Side-chain changes in a minibinder against a Paenibacillus GP-PDE domain-containing protein

The target is a GP-PDE domain-containing protein from Paenibacillus.

Target sequence: MKPCRIIAHTGCEATPYNSAASCEKGYKAGADVLEVDVRATKDGIPVLYHDDEPDLSRYSYDELPAAGLGSVETLETVLRLLRGKKAAFNLDLKTLPAYEAATRVITELQVWDQIYFTGLTDALAGSDAARHVIWNAPAAAPHLTDAAYEEQTLAWCQYARQSGFAGINVQYASCRTSLVRCARQHGLAVWVFTLPADQAVITKYMDMGVDAVSVMDVTYCSQLRREWLHDRLEGRLSEKI

Starting minibinder sequence: MPKIKRNEDGKPLQIKAEYNGKPYVVIWTKSGNLVLIARKSVEAIAKKFGFDVEDLTEDQLDKIVEEYRSQ

Computed backbone of the complex, before any changes:
Amino acid sequence: MKPCRIIAHTGCEATPYNSAASCEKGYKAGADVLEVDVRATKDGIPVLYHDDEPDLSRYSYDELPAAGLGSVETLETVLRLLRGKKAAFNLDLKTLPAYEAATRVITELQVWDQIYFTGLTDALAGSDAARHVIWNAPAAAPHLTDAAYEEQTLAWCQYARQSGFAGINVQYASCRTSLVRCARQHGLAVWVFTLPADQAVITKYMDMGVDAVSVMDVTYCSQLRREWLHDRLEGRLSEKI
Amino acid sequence: MPKIKRNEDGKPLQIKAEYNGKPYVVIWTKSGNLVLIARKSVEAIAKKFGFDVEDLTEDQLDKIVEEYRSQ
Repeated sequence: MKPCRIIAHTGCEATPYNSAASCEKGYKAGADVLEVDVRATKDGIPVLYHDDEPDLSRYSYDELPAAGLGSVETLETVLRLLRGKKAAFNLDLKTLPAYEAATRVITELQVWDQIYFTGLTDALAGSDAARHVIWNAPAAAPHLTDAAYEEQTLAWCQYARQSGFAGINVQYASCRTSLVRCARQHGLAVWVFTLPADQAVITKYMDMGVDAVSVMDVTYCSQLRREWLHDRLEGRLSEKI
Repeated sequence: MPKIKRNEDGKPLQIKAEYNGKPYVVIWTKSGNLVLIARKSVEAIAKKFGFDVEDLTEDQLDKIVEEYRSQ
């Protein structure tokens, strides 16, 4: 029995979004995966930034401070912090240039074994990098019948599998048990985002058997995972007598 | 590797698939949905509408999906 992994959404543990502090505190709090948003500057430096505006591709990295963007972190800084440790990164790609820029740094640092991609990843279908992709599925329409949901999610699983992707990343409200079952039948991981700090919600998805949960409160989620594991082990020991 | 036609977002318009040992196609619609259709059904509908199966446009794929769903 393997517990689900914990993904620290950037800004976790009350840290600034897309900061080295977010990655470091998420890791120390027990996260298995650190999520950041990745863009590229005009001169091809991968940087951590979420929004489309301002458009970072119009600036070289060295121009960012003068544009009021001097706090923007590089991807290299955070990769070096956790290089060789028992944690991975979820690089949420905001543009295709972000992918191109990121791969140069990832290759130079020799940390490919610590990398997943989410976000804008459809262009990676069929490539060597596809095995690193946890594909962002669309949100499911609310209130689909079970049959309609299963039809839609079969198409998702077929697309992800035939693209060579490693899994599916989905809003937690769009994830039903039948998706987890279908993805498993296709050899795909299921990651859900972003769960509130709510015991009932977090426990529901751990019981559903998702492979990872994304959270802002890593400390709390780590505590719930330890309790979840303890309760399951205790129940299995009780049944042996 | 053959080039795959893609929309502006880099999504491949269609991907060959195999499900239960039979050939299928996964199609991205303009609305951002994925649809899984048997390859023979795509070919039959394309023929019905006079589309070139070897060079389907995004609009033609949408029409194929609409026709398939109406059956």

Nothing here was measured in an experiment: all structures and effects on binding are computational predictions.

1. Changing the binder's aspartate 9 to leucine is computed to be unfavorable relative to the starting design, which remains the reference. Asp9 lies in a loop and only grazes the target's Leu120. A leucine might seem a natural partner for that residue, but the variant cannot be placed on the target with confidence, and so faint an original contact does little to explain why.

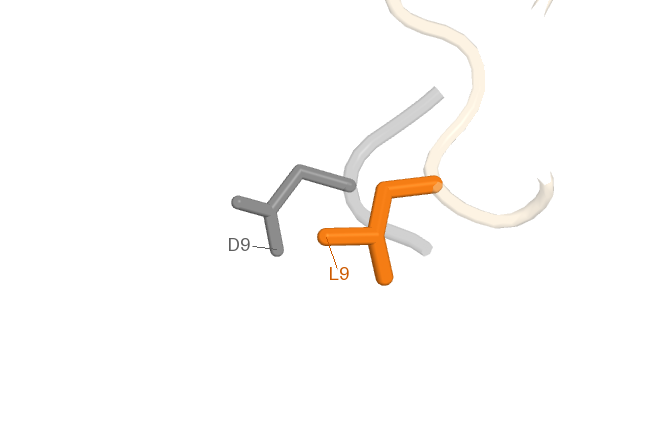
Aspartate 9 to leucine, with the old side chain in gray and the new one in orange; target residues, blue in these close-ups, are too distant to be drawn here. Here and below, any dashes link polar atoms that lie close in one sampled model; the discussion ignores those that don't recur across predictions.

2. Leucine 36 to glutamine, in the binder's third strand, ranks far worse than the reference. Leu36 rests against Leu154, Ala155 and Gln158 on a target helix, whereas the glutamine variant has no reliable binding mode. The likely cost is that of putting a polar amide against a largely nonpolar patch.

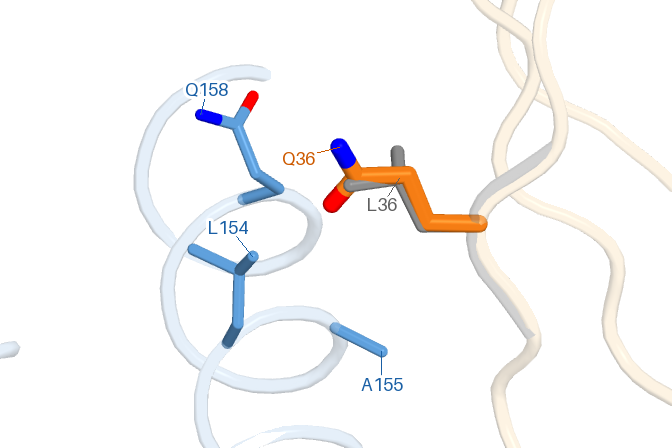
Leucine 36 to glutamine, overlaid on the reference pose beside target Leu154, Ala155 and Gln158.

3. Valine 26 to phenylalanine is predicted to be strongly deleterious. Val26, in the binder's second strand, touches the same target helix at Gln158. With phenylalanine there, no convincing complex emerges, which suggests that the space between strand and helix is too tight for an aromatic ring.

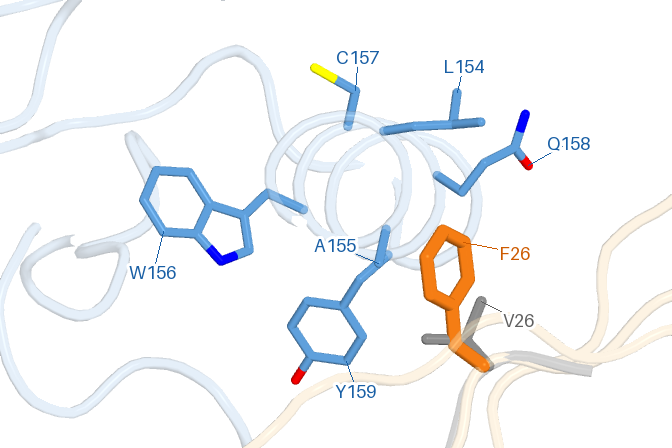
Valine 26 to phenylalanine, overlaid on the reference pose with target residues Leu154 through Tyr159.

4. Changing tryptophan 28 to glutamate is computed to be highly unfavorable. From the second strand, the binder's Trp28 lies against the target's aromatic Trp135 and Tyr159. The variant's placement is uncertain. Glutamate probably fails to replace the broad ring surface, and its charge would be costly to bury between aromatic side chains.

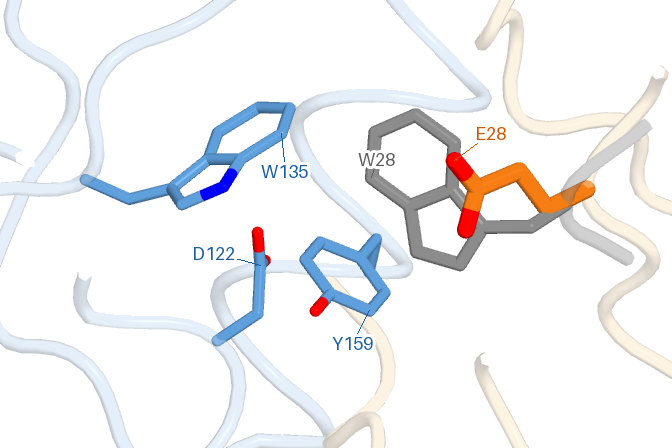
Tryptophan 28 to glutamate, set onto the reference pose near target Asp122, Trp135 and Tyr159.

5. Leucine 36 to methionine ranks far better, and this variant becomes the reference. Met36 meets the same target residues as leucine did: Leu154, Ala155 and Gln158. The new contacts appear along the strand, where the binder's Asn33 now touches target Pro138 and hydrogen bonds to Gln152 and Trp156. Methionine is nonpolar, unlike glutamine, and unbranched, unlike leucine, so it may cover the patch while letting the strand settle into a better position.

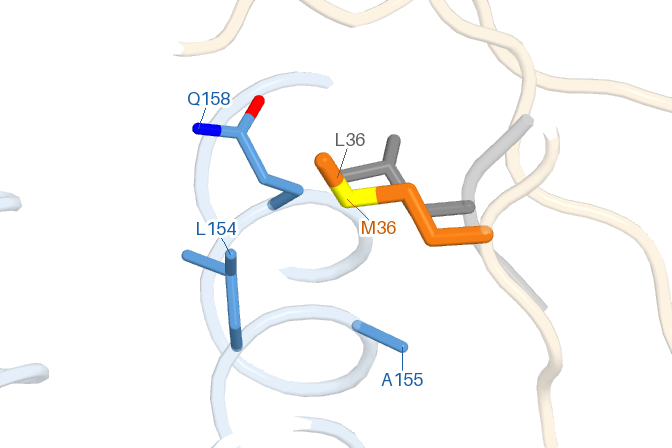
Leucine 36 to methionine, with target Leu154, Ala155 and Gln158.

6. With Met36 in place, arginine 6 to tyrosine is predicted to be very harmful. Arg6 reaches from a binder loop to hydrogen bond with the target backbone at Asp122 and Ala125. The tyrosine variant yields no trustworthy complex. A rigid ring with a single hydroxyl is presumably a poor substitute for a long, flexible side chain tipped with hydrogen bond donors.

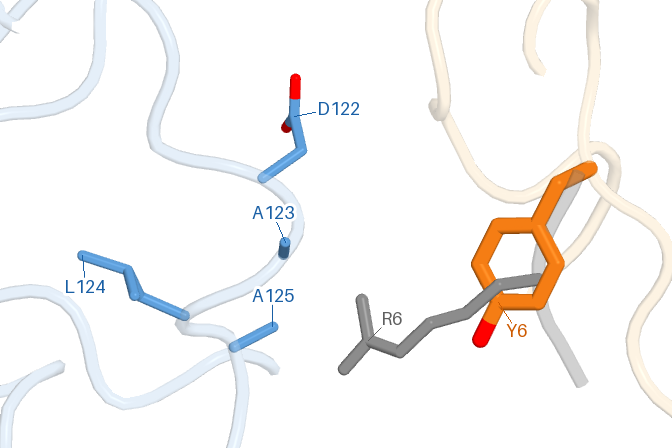
Arginine 6 to tyrosine, with target Asp122, Ala123, Leu124 and Ala125.

7. Lysine 11 to asparagine ranks far below the reference. This binder loop lysine formed a salt bridge with target Asp122 in the starting design, but in the reference it simply leans against that residue. The asparagine variant has no well-defined position on the target. One reading is that lysine's hydrocarbon stem supplies a useful surface that a short amide lacks.

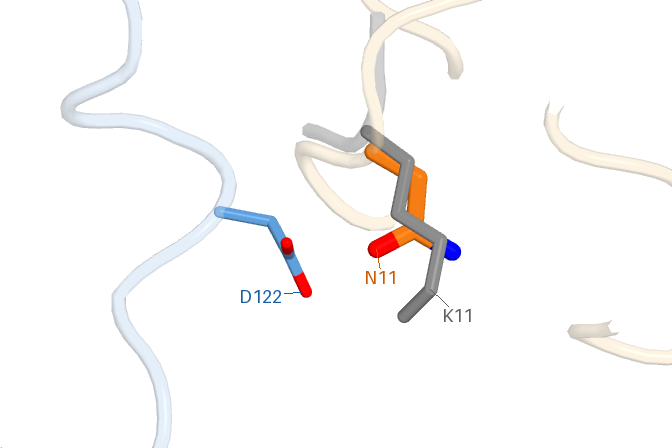
Lysine 11 to asparagine, superimposed on the reference pose next to target Asp122.

8. The change of tryptophan 28 to tyrosine is computed to be strongly unfavorable. The binder keeps an aromatic ring at the position facing target Trp135 and Tyr159, yet the complex is no longer predicted with confidence. Aromatic character alone thus seems insufficient, and the site probably depends on the size and shape of tryptophan's fused rings.

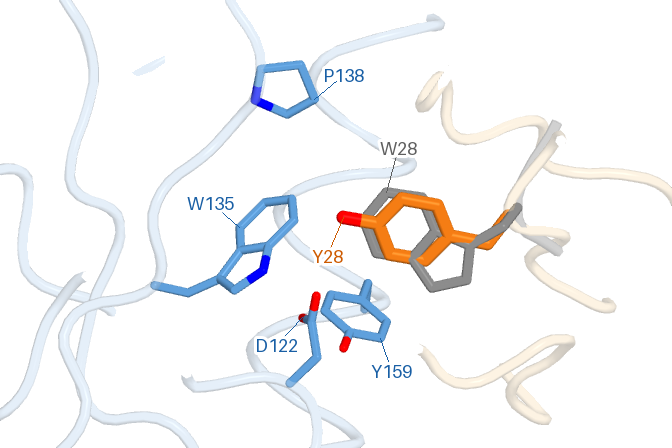
Tryptophan 28 to tyrosine, with target Asp122, Trp135, Pro138 and Tyr159.

9. Leucine 34 to phenylalanine, in the third strand, is predicted to be highly deleterious. The binder's Leu34 nestles among target Trp135, Ala155, Trp156 and Tyr159, and its backbone hydrogen bonds to Gln152. No dependable arrangement is found for the variant. Although the pocket is lined with aromatic residues, leucine may already fill it, leaving no room for a larger, stiffer group.

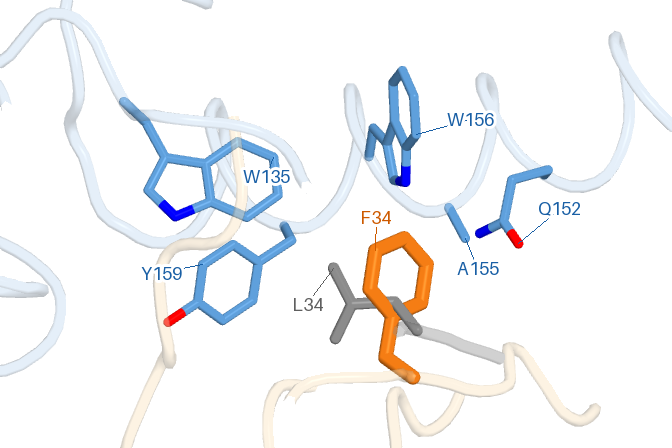
Leucine 34 to phenylalanine, overlaid on the reference pose among target Trp135, Gln152, Ala155, Trp156 and Tyr159.

10. The variant with asparagine 33 changed to methionine ranks much worse. In the reference, the binder's Asn33 sits against target Pro138 and hydrogen bonds to Gln152 and Trp156. Methionine leaves the binding mode unresolved, plausibly because it offers packing surface but cannot reproduce the amide's hydrogen bonds.

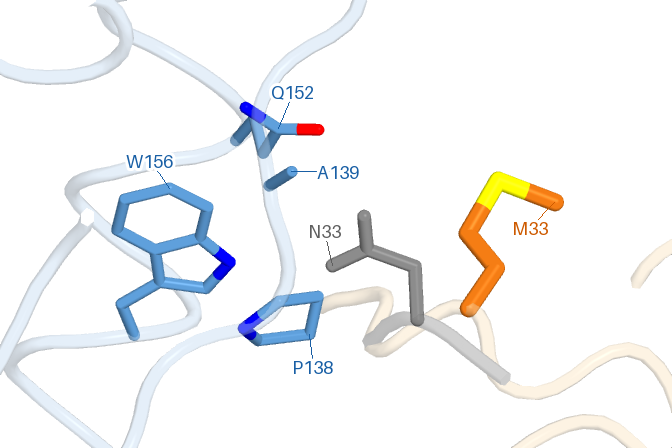
Asparagine 33 to methionine, with target Pro138, Ala139, Gln152 and Trp156.

11. Isoleucine 15 to phenylalanine is computed to be very unfavorable. Ile15, in the binder's first strand, contacts Tyr159 and Gln162 on the target helix. The variant cannot be positioned reliably, so its contacts are unknown, but a long, flat ring may fit poorly where a compact, branched side chain sat.

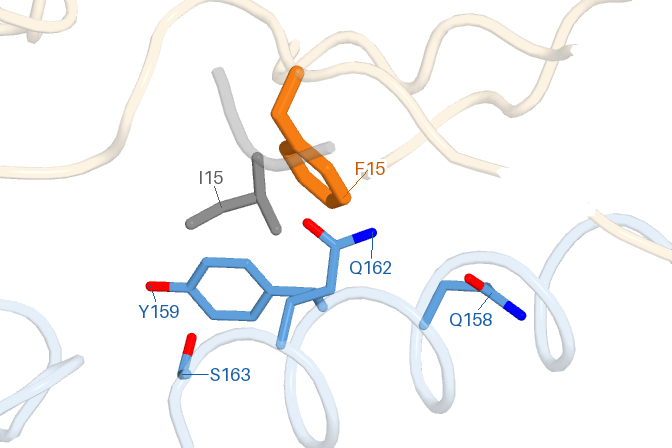
Isoleucine 15 to phenylalanine, with target Gln158, Tyr159, Gln162 and Ser163.

12. Lysine 11 to valine is predicted to be beneficial, and it joins Met36 in the new reference. Val11 rests against target Asp122 just as lysine did, so the contacts alone do not explain the gain. Taken with the asparagine variant, the result suggests that nonpolar surface matters more at this position than a positive charge, even beside an acidic residue.

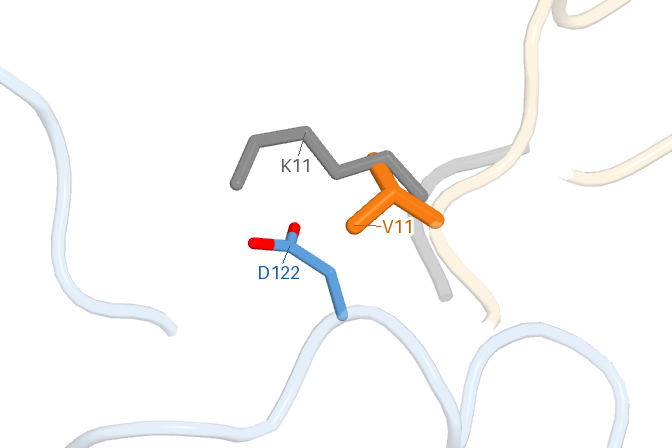
Lysine 11 to valine, next to target Asp122.

13. Tryptophan 28 to arginine ranks far worse than the updated reference. Arg28 forms a salt bridge with target Asp122 but gives up the packing against Trp135 and Tyr159. The binder's Asn33 also loses its contact with target Pro138 and its hydrogen bonds to Gln152 and the Ala139 backbone. A new charge pair apparently cannot make up for the lost aromatic contacts and the disturbance nearby.

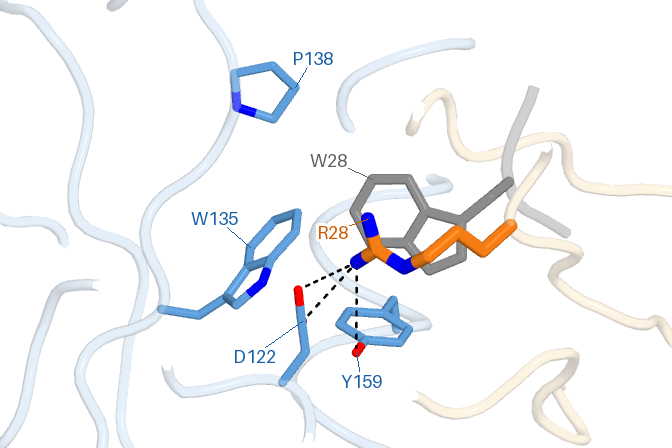
Tryptophan 28 to arginine, with target Asp122, Trp135, Pro138 and Tyr159.

14. Changing asparagine 33 to arginine is predicted to be harmful. In this reference, the binder's Asn33 lies against target Pro138 and Gln152 and hydrogen bonds to Gln152, Trp156 and the backbone of Ala139. Arg33 merely brushes Gln152. Arginine can donate hydrogen bonds, but it is probably too long to put its polar end where the amide sat.

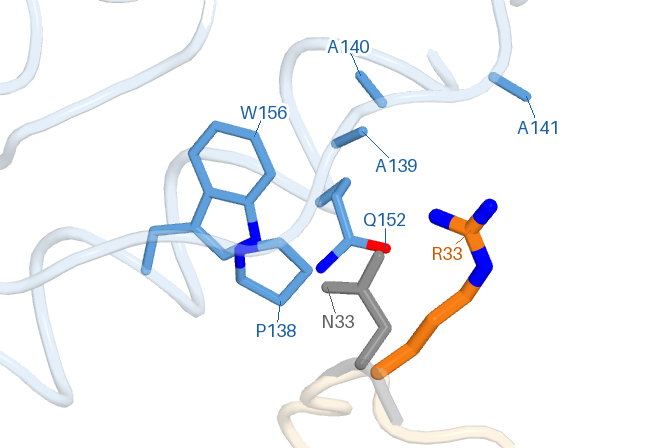
Asparagine 33 to arginine, with target Pro138 through Ala141, Gln152 and Trp156.

15. Asparagine 33 to leucine is computed to be severely unfavorable. Leucine resembles asparagine in size and branching, but its side chain cannot hydrogen bond to target Ala139, Gln152 or Trp156, and the variant gives no credible complex. Together with methionine and arginine, it points to a need for a residue that is both short and polar.

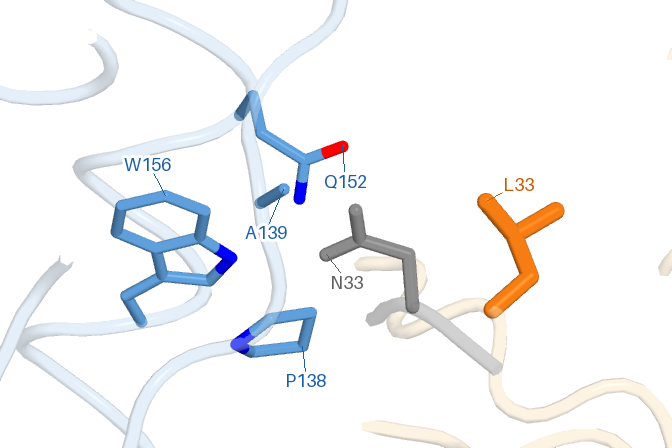
Asparagine 33 to leucine, set onto the reference pose beside target Pro138, Ala139, Gln152 and Trp156.

16. Isoleucine 15 to serine ranks far behind the reference. The change removes most of the hydrocarbon that meets target Tyr159 and Gln162, and the binder's placement becomes doubtful. Since both the small, polar serine and the bulky phenylalanine fare badly, this position seems to call for a medium-sized aliphatic side chain.

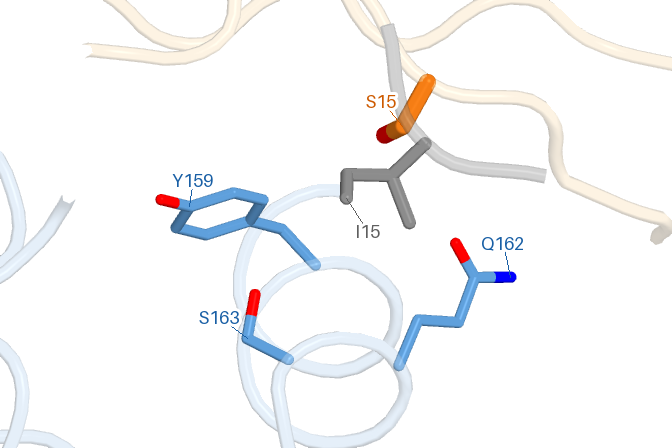
Isoleucine 15 to serine, with target Tyr159, Gln162 and Ser163.

17. Threonine 29 to leucine is predicted to be strongly deleterious. Thr29, in the binder's second strand, has no persistent contact with the target, and the variant has no reliable bound structure, so contacts offer no explanation. Threonine generally favors strands, and replacing it might unsettle the backbone that presents the neighboring Trp28.

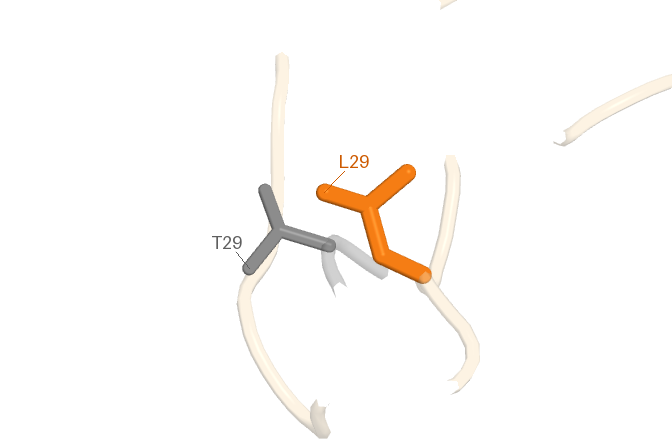
Threonine 29 to leucine, with no target residue near enough to be drawn.

18. Glutamine 14 to tyrosine is predicted to be helpful and is carried into the reference. Neither side chain makes lasting contact with the target from this binder loop. Nearby, however, the binder's Pro12 regains the contact with target Tyr159 that it had in the starting design. The benefit may therefore be indirect, arising from the way tyrosine shapes the loop.

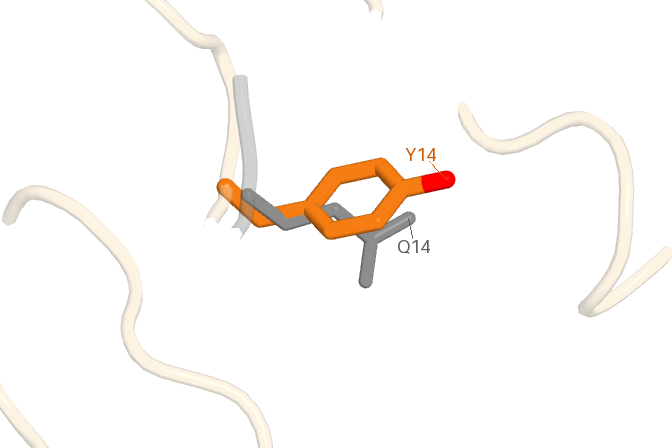
Glutamine 14 to tyrosine, with no target residue close enough to appear.

The best design combines leucine 36 to methionine, lysine 11 to valine and glutamine 14 to tyrosine. It ranks far better than the starting design, and its interface is predicted with confidence.

Final minibinder sequence: MPKIKRNEDGVPLYIKAEYNGKPYVVIWTKSGNLVMIARKSVEAIAKKFGFDVEDLTEDQLDKIVEEYRSQ

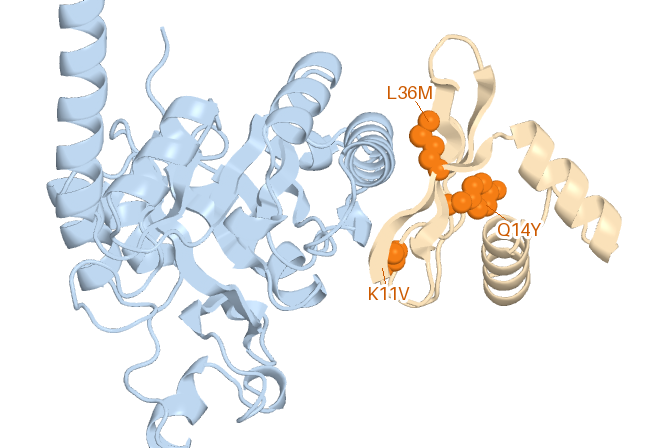
The whole final complex, with the target in pale blue, the binder in pale orange and the changed side chains Val11, Tyr14 and Met36 as orange spheres.

For this target, the predictions favor a binder whose strands lay closely fitted nonpolar side chains over target Trp135 and the helix bearing Leu154, Ala155, Trp156 and Tyr159. Among the residues tried, that means tryptophan at binder position 28, leucine at 34, isoleucine at 15, a small valine at 26 and a flexible methionine at 36. Around this core, they favor hydrogen bonding groups of the right reach: a short asparagine at 33 for target Gln152, Trp156 and the Ala139 backbone, and a long arginine at 6 for the target backbone around Ala125. In the binder's loop, valine is preferred at 11, against target Asp122, and tyrosine at 14.

The predictions argue against phenylalanine at binder positions 15, 26 and 34, against serine at 15 and amides at 11 and 36, and against giving up Arg6, Trp28 or Asn33, even in exchange for a salt bridge. They also favor keeping Thr29, which, like position 14, influences the computed result without steadily touching the target.